Target, the divalent-cation tolerance protein CutA from an unclassified Acidobacteriota bacterium: MMDKLIVFVTCEPKEQAEQIAQTVVTEKLAACVNVLPGVRSCYVWERQLTWSDEVLLLIKTTRGRFAQLENRIKGLHSYSLPEIAGVTIDEAYEKYIDWIDASVGG

Starting binder, a nanobody (VHH) of 115 residues: QVQLVESGGGLVQAGGSLRLSCAASGFTVSDAWSAWYRQAPGKEREWVAAINKSPSDTKYADSVKGRFTISRDNAKNTVYLQMNSLKPEDTAVYYCYVNLRQGYWGQGTQVTVSA

The two are predicted to dock like this:
Amino acid sequence: MMDKLIVFVTCEPKEQAEQIAQTVVTEKLAACVNVLPGVRSCYVWERQLTWSDEVLLLIKTTRGRFAQLENRIKGLHSYSLPEIAGVTIDEAYEKYIDWIDASVGG
Amino acid sequence: QVQLVESGGGLVQAGGSLRLSCAASGFTVSDAWSAWYRQAPGKEREWVAAINKSPSDTKYADSVKGRFTISRDNAKNTVYLQMNSLKPEDTAVYYCYVNLRQGYWGQGTQVTVSA
């Protein structure tokens, strides 16, 4: 139960996001990726308050796949410091959790 | 300062070939996701091809698969689009794009394919 993750990744443009999504699902590093457009990001970068338009990826995977997933995304992502952050799924429909395991090979 | 300068566009007959170049400065092209987009008159800008940090990680729009090849020369800090078997429908302004926490665009190069 504590070995399932939702991993948050932001990137731009949507074509990069879709390439990441397709790659990680095809390579069985993730069961599913939601690609959410229309994200406005606010942060300080190089001492400047910055707004940017991004796409959010919600990546469903296992803790056992996280290291490989992270490495693959870093190779696909342009940012020098990409957002790649996981949260544990504490409660979920049992069959959905089983499907995540089966999709990344157990 | 990040700059992208496209070149290599022109007028070509259907079935012909062109090679577009995108000379990059202010960053190392092998550290970035780079892409070509195009925009025909009265149409929205559309994605054509992308190349990742690993040059084998490429992707193409269905409309250009098998005809166009994206590539990169790290020593020249330049991204290329080899366009073969050109069709009138490929007529557009072609833009180089890179994402370095922000999107950067070149000014574009015109490709015109005559029947």

The site on CutA includes two helical stretches, Glu15 to Thr23 and Arg72 to Leu76. Beside them lie the loop residues Glu12, Pro13, His77, Ser78, Tyr79 and Leu81, and the strand residue Tyr43. Numbering runs sequentially along each chain, without an antibody scheme.

All structures and binding outcomes here come from computation, and none has been measured. Each mutant is made from the best design so far, called the reference, and compared with it.

## Ser54Val

Ser54, in the binder's CDR2, has no lasting contact with the target. Once Ser54Val is introduced, the binder is predicted to bind more loosely, and the starting design remains the reference. The mutant cannot be placed reliably on CutA. No lost contact explains this, though a β-branched valine may suit the loop's shape less well than serine.

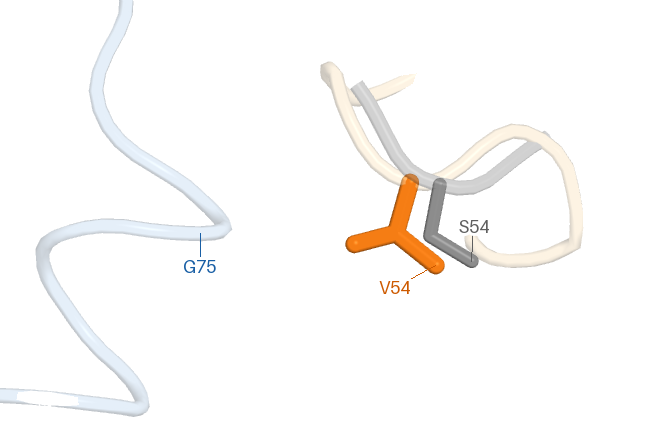
Ser54Val overlaid on the reference pose near target Gly75, with the old side chain gray, the new one orange and target residues blue. These views use one predicted model apiece and draw its polar contacts as dashes; the text goes by what most predictions agree on, which may be fewer bonds.

## Asn52Arg

Asn52 of CDR2 hydrogen-bonds to target Gln19 and rests against Leu76. The modeled complex suggests that Asn52Arg greatly loosens binding, so it is dropped. With no dependable pose, the reason is an inference: a long, charged side chain may fit poorly between a neutral amide and a leucine.

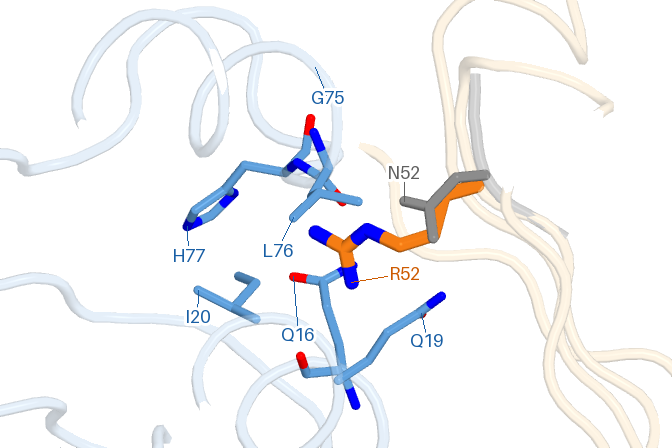
Asn52Arg overlaid on the reference pose, with target Gln19, Leu76 and their neighbors.

## Trp33Phe and Asn99Leu

Trp33 of CDR1 lies against target Pro13, Glu15 and Gln16 and hydrogen-bonds to Gln19. Asn99 of CDR3 touches target Glu12 and bonds to its backbone. Both binder residues also bond to target Ser78 through their main chains.

The predicted binding outlook for the pair is strongly negative, and neither is kept. The mutant's position on the target is uncertain. Each substitution removes a side-chain hydrogen-bond donor, a plausible cost, but their effects cannot be separated.

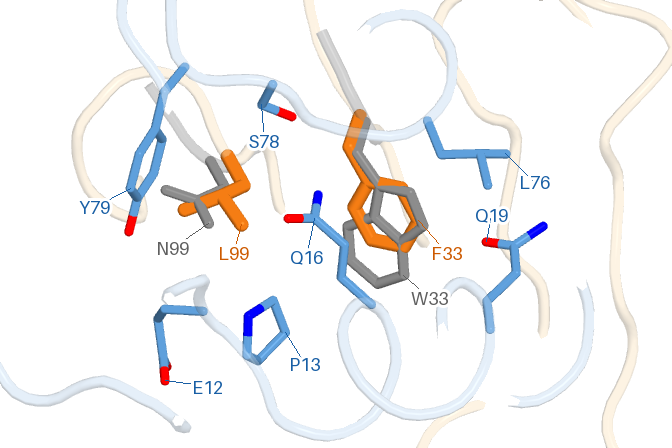
Trp33Phe and Asn99Leu overlaid on the reference pose, with target residues including Glu12, Pro13, Gln19 and Ser78.

## Lys53Phe and Lys59His

In CDR2, Lys53 hydrogen-bonds to the backbone of target Lys74 and His77, while Lys59 lies along Gln19 and bonds to Gln22. Together, Lys53Phe and Lys59His are computed to be very unfavorable for binding and are discarded.

No trustworthy complex emerges. Lysine suits the backbone carbonyls exposed at the end of a helix, and phenylalanine cannot donate a bond to them. That may explain the loss, although His59 could also contribute.

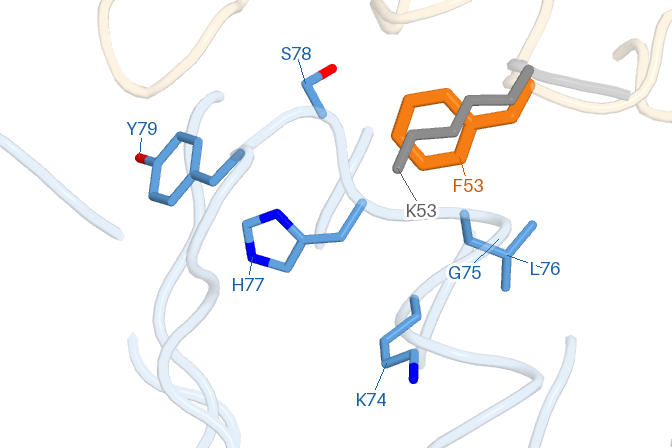
Lys53Phe overlaid on the reference pose beside target residues Lys74 to Tyr79.

## Tyr97Phe

Tyr97 of CDR3 sits against target Pro13. With Tyr97Phe in place, the binder is expected to hold the target more loosely, and the reference stands. The model gives no reliable placement. Only a hydroxyl is removed, and it has no identified partner on the target, so the contacts leave this result unexplained.

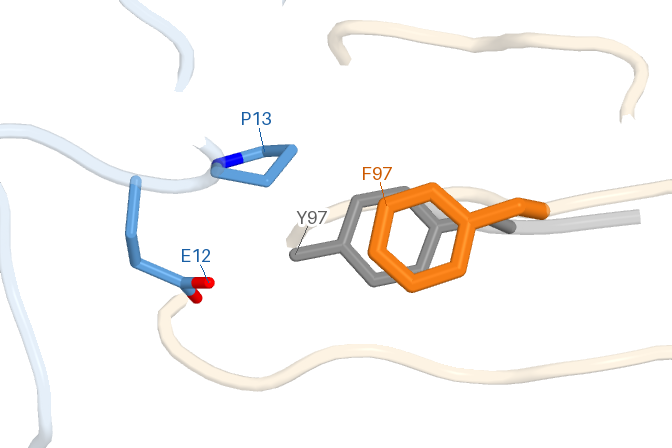
Tyr97Phe beside target Glu12 and Pro13.

## Arg101Leu

Arg101 of CDR3 lies against target Trp45 and Tyr79 and hydrogen-bonds to the backbone of Leu81. Modeling suggests that Arg101Leu weakens binding sharply, and it is not retained. The binding arrangement becomes uncertain. Arginine can both stack on aromatic rings and donate hydrogen bonds, and the shorter, nonpolar leucine probably cannot fill that double role.

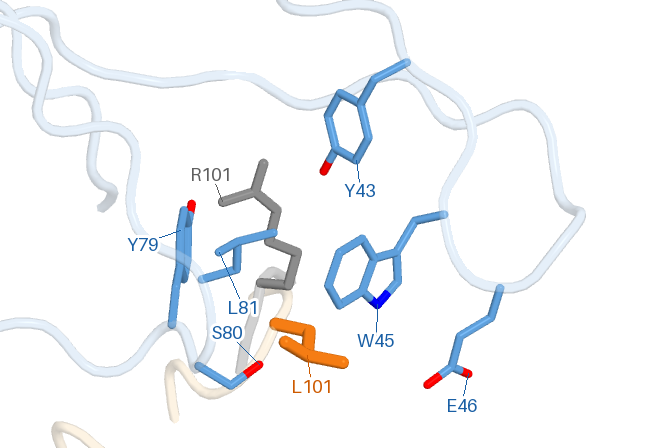
Arg101Leu with target residues including Trp45, Tyr79 and Leu81.

## Asn52Phe

This mutant again replaces Asn52, the CDR2 residue that bonds to target Gln19 and touches Leu76. The predicted outlook for Asn52Phe is positive, and it becomes the reference.

Phe52 gives up the hydrogen bond and presses against both target residues. Binder Trp33 and framework Trp47 gain packing with target Gln19, and binder Asn99 gains a bond to target Glu12, while binder Lys59 loses its bond to target Gln22. A flat, neutral ring probably covers this patch better than asparagine does. Since phenylalanine is also large, the earlier difficulty with arginine seems to reflect charge or shape more than bulk.

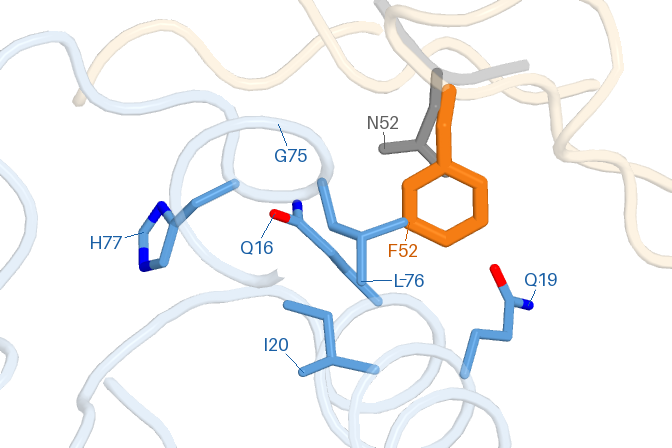
Asn52Phe with target Gln19, Leu76 and surrounding residues.

## Lys59Asn

Lys59 of CDR2 now simply rests against target Gln19. Lys59Asn is predicted to be about neutral for binding, so the reference keeps its lysine. Asn59 makes the same contact, suggesting that neither a long side chain nor a positive charge is essential here.

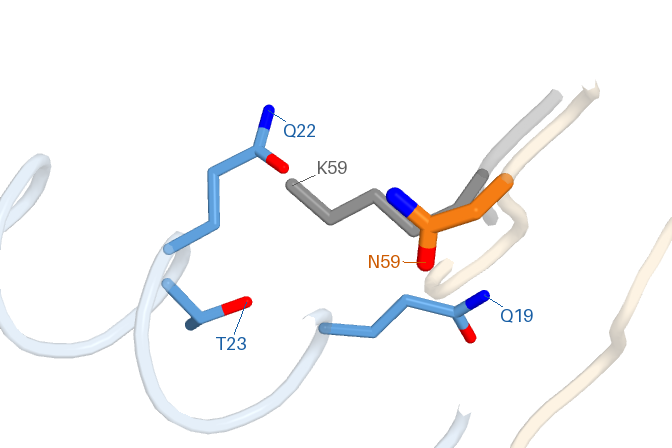
Lys59Asn near target Gln19, Gln22 and Thr23.

## Trp33Gln

Trp33 of CDR1 now spans target Pro13, Glu15, Gln16 and Gln19, with its hydrogen bonds to Gln19 and Ser78 intact. Once Trp33Gln is made, predicted binding is far looser, and tryptophan stays. The mutant has no well-defined pose. Glutamine can still donate a hydrogen bond, so the likely loss is the broad indole surface.

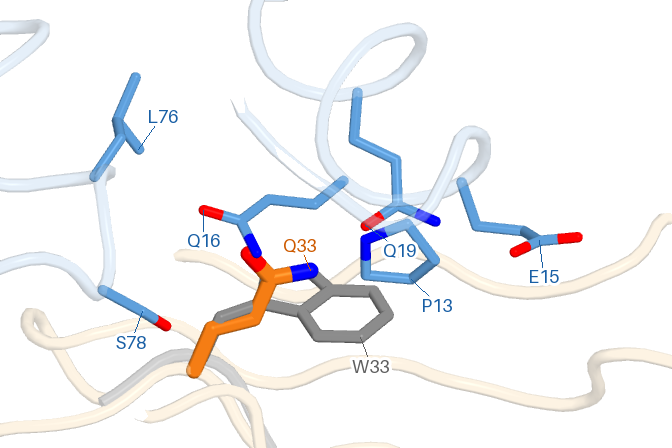
Trp33Gln overlaid on the reference pose, with target residues including Pro13, Glu15, Gln16 and Gln19.

## Tyr97Ser and Asn99His

In CDR3, Tyr97 touches target Pro13. Asn99 lies against target Glu12, bonds to its side chain and backbone, and makes a main-chain bond to Ser78. The modeled complex suggests that Tyr97Ser with Asn99His tightens binding, and both enter the reference.

Ser97 makes no persistent contact. His99 loses the bond to the Glu12 backbone but keeps the other interactions and also reaches Pro13. Binder Arg101 trades its bond to target Leu81 for one to Tyr43. Histidine may be taking over the tyrosine's packing while still serving the glutamate, but neither substitution can be credited alone.

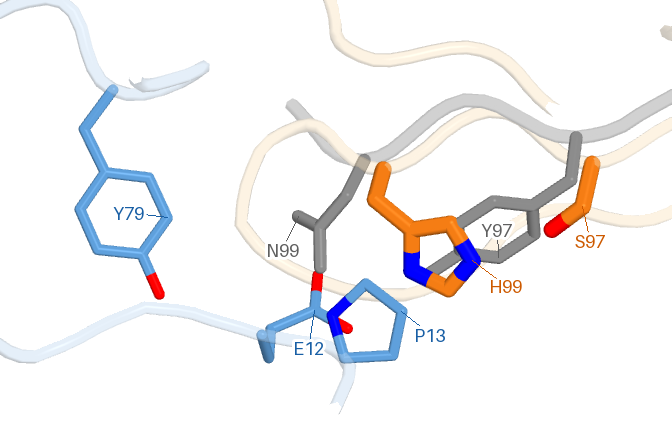
Asn99His and Tyr97Ser with target Glu12, Pro13 and Tyr79.

## Leu100Ser

Leu100 of CDR3 only grazes target Ser78 and Tyr79. The computed outlook for Leu100Ser is positive, and it is carried forward.

The backbone of Ser100 bonds to target Ser78, while binder His99 loses its own bond to that residue and binder Lys53 loses a contact with target Gly75. This exchange does not clearly explain the gain. A small polar residue may let the loop settle more comfortably than a mostly unused leucine does.

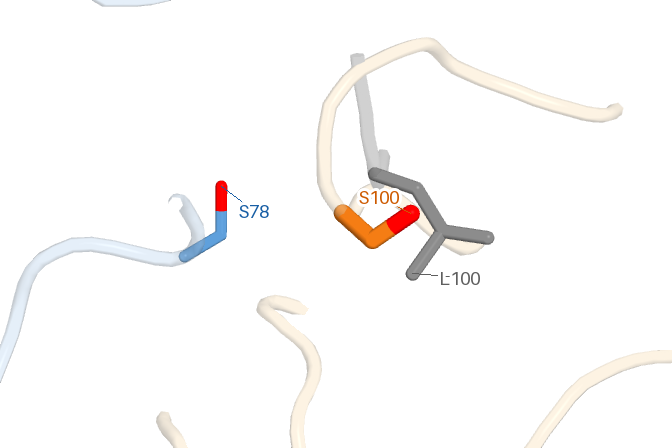
Leu100Ser beside target Ser78.

## Asp31Asn and Asp57Ser

Asp31 of CDR1 brushes target Ser78. Asp57 of CDR2 forms a salt bridge with target Arg72 and touches Leu76. Asp31Asn with Asp57Ser is predicted to be highly unfavorable, and the reference is unchanged. No convincing pose is found. Loss of the salt bridge is the likeliest cause, but the mutant removes two negative charges and isolates neither.

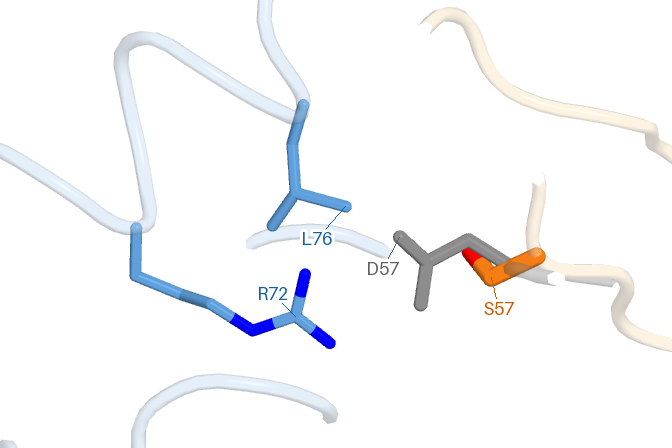
Asp57Ser overlaid on the reference pose beside target Arg72 and Leu76.

## Ser100Arg and Gly103Thr

Both CDR3 residues bond through their backbones, Ser100 to target Ser78 and Gly103 to target Glu12. With Ser100Arg and Gly103Thr installed, the binder is expected to bind more loosely, and the pair is set aside.

Arg100 only skims target Ser78 and Tyr79, and Thr103 has no stable contact. Binder His99 gains a bond to the backbone of target Glu12, apparently too little to compensate. Either larger side chain could be shifting the loop.

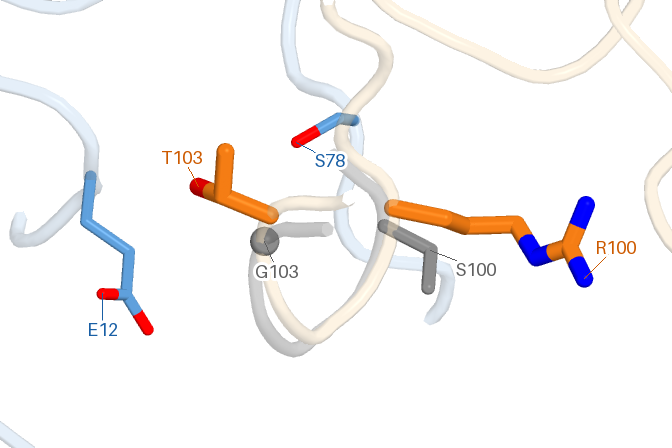
Ser100Arg and Gly103Thr with target Glu12 and Ser78.

## Gly103Tyr

Here Gly103, whose backbone bonds to target Glu12, is replaced alone. The model suggests that Gly103Tyr loosens binding markedly, so glycine remains.

Tyr103 nevertheless bonds to target Glu12 and lies against it and Pro13, and binder His99 again bonds to the Glu12 backbone. These added contacts do not account for the result. CDR3 may need glycine's backbone freedom here, which would also fit the mutant carrying threonine.

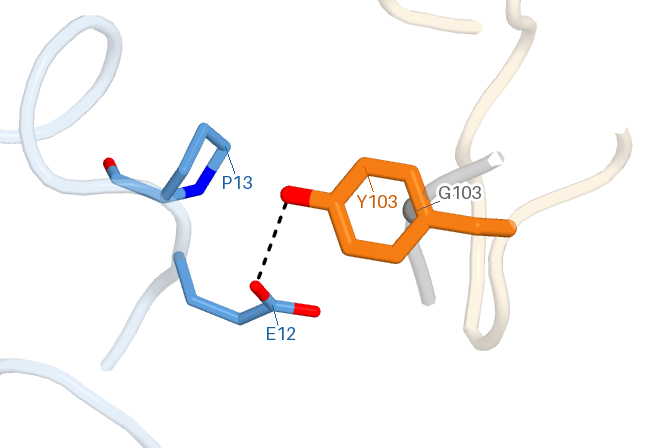
Gly103Tyr beside target Glu12 and Pro13.

## Asp57Glu

Asp57 of CDR2 pairs with target Arg72 and touches Leu76. The predicted outlook for Asp57Glu is roughly neutral, and aspartate is retained. Glu57 preserves both interactions, probably because the flexible arginine can accommodate a slightly longer acid.

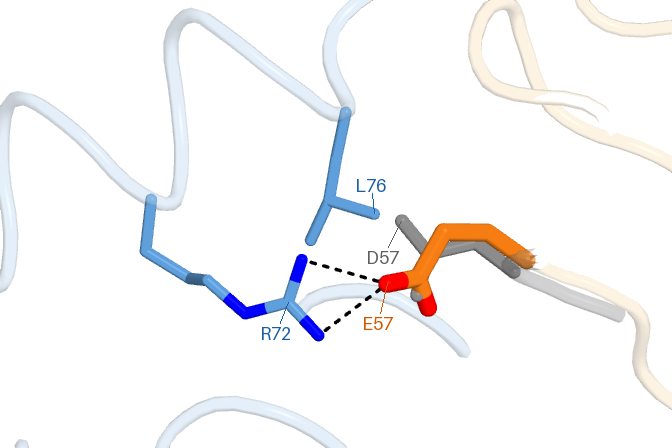
Asp57Glu with target Arg72 and Leu76.

## Arg101Phe

Arg101 of CDR3 now bonds to target Tyr43 and lies against Tyr43 and Tyr79. Arg101Phe is computed to be strongly unfavorable and is not adopted. Phe101 contacts target Trp45 instead, losing both tyrosines. As with leucine, hydrophobic surface seems a poor replacement for arginine's reach, charge and hydrogen bonding.

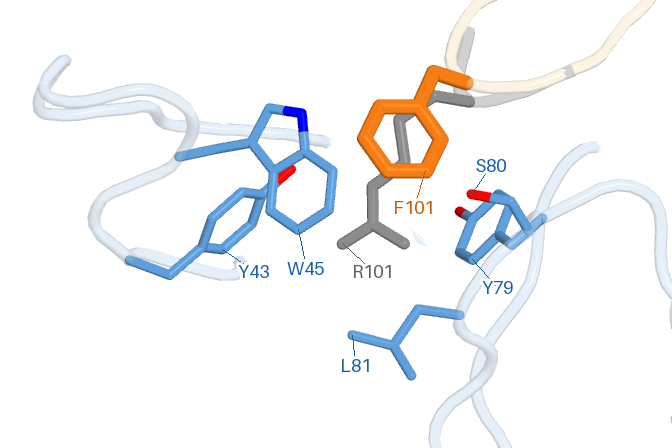
Arg101Phe with target residues including Tyr43, Trp45 and Tyr79.

## The resulting design

The best design carries Asn52Phe, Tyr97Ser, Asn99His and Leu100Ser. It is predicted to bind far better than the starting nanobody, with a confidently modeled interface.

Final sequence: QVQLVESGGGLVQAGGSLRLSCAASGFTVSDAWSAWYRQAPGKEREWVAAIFKSPSDTKYADSVKGRFTISRDNAKNTVYLQMNSLKPEDTAVYYCSVHSRQGYWGQGTQVTVSA

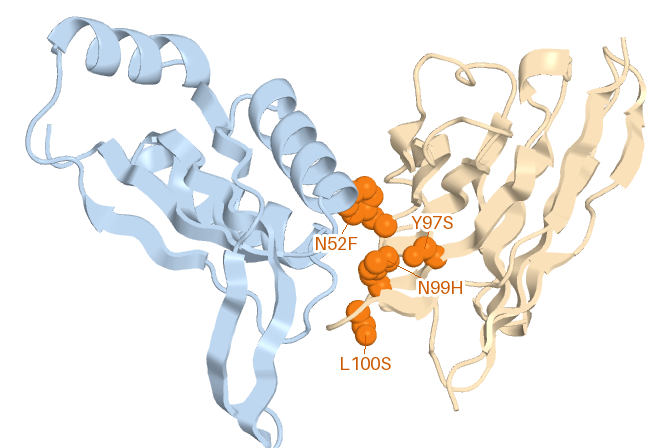
The whole final complex, with the target pale blue, the binder pale orange and the side chains that differ from the start as orange spheres.

The predictions favor aromatic residues over the target's first helical stretch: binder Trp33 across Pro13 to Gln19, and Phe52 between Gln19 and Leu76. Framework Tyr37 and Trp47 also contact target Glu15, though neither is varied here. Around this center, the favored design places Lys53 at the backbone of target Lys74 and His77, and an acid at binder position 57 opposite target Arg72. Binder position 59 accepts lysine or asparagine.

In CDR3, the predictions favor His99, together with Ser97, near target Glu12 and Pro13, and Arg101 against target Tyr43 and Tyr79. Small residues do best at binder positions 100 and 103, whose backbones bond to the target. They argue against shrinking Trp33, placing arginine at 52 or valine at 54, making 101 hydrophobic, and putting a bulky side chain on Gly103, even one that adds contacts.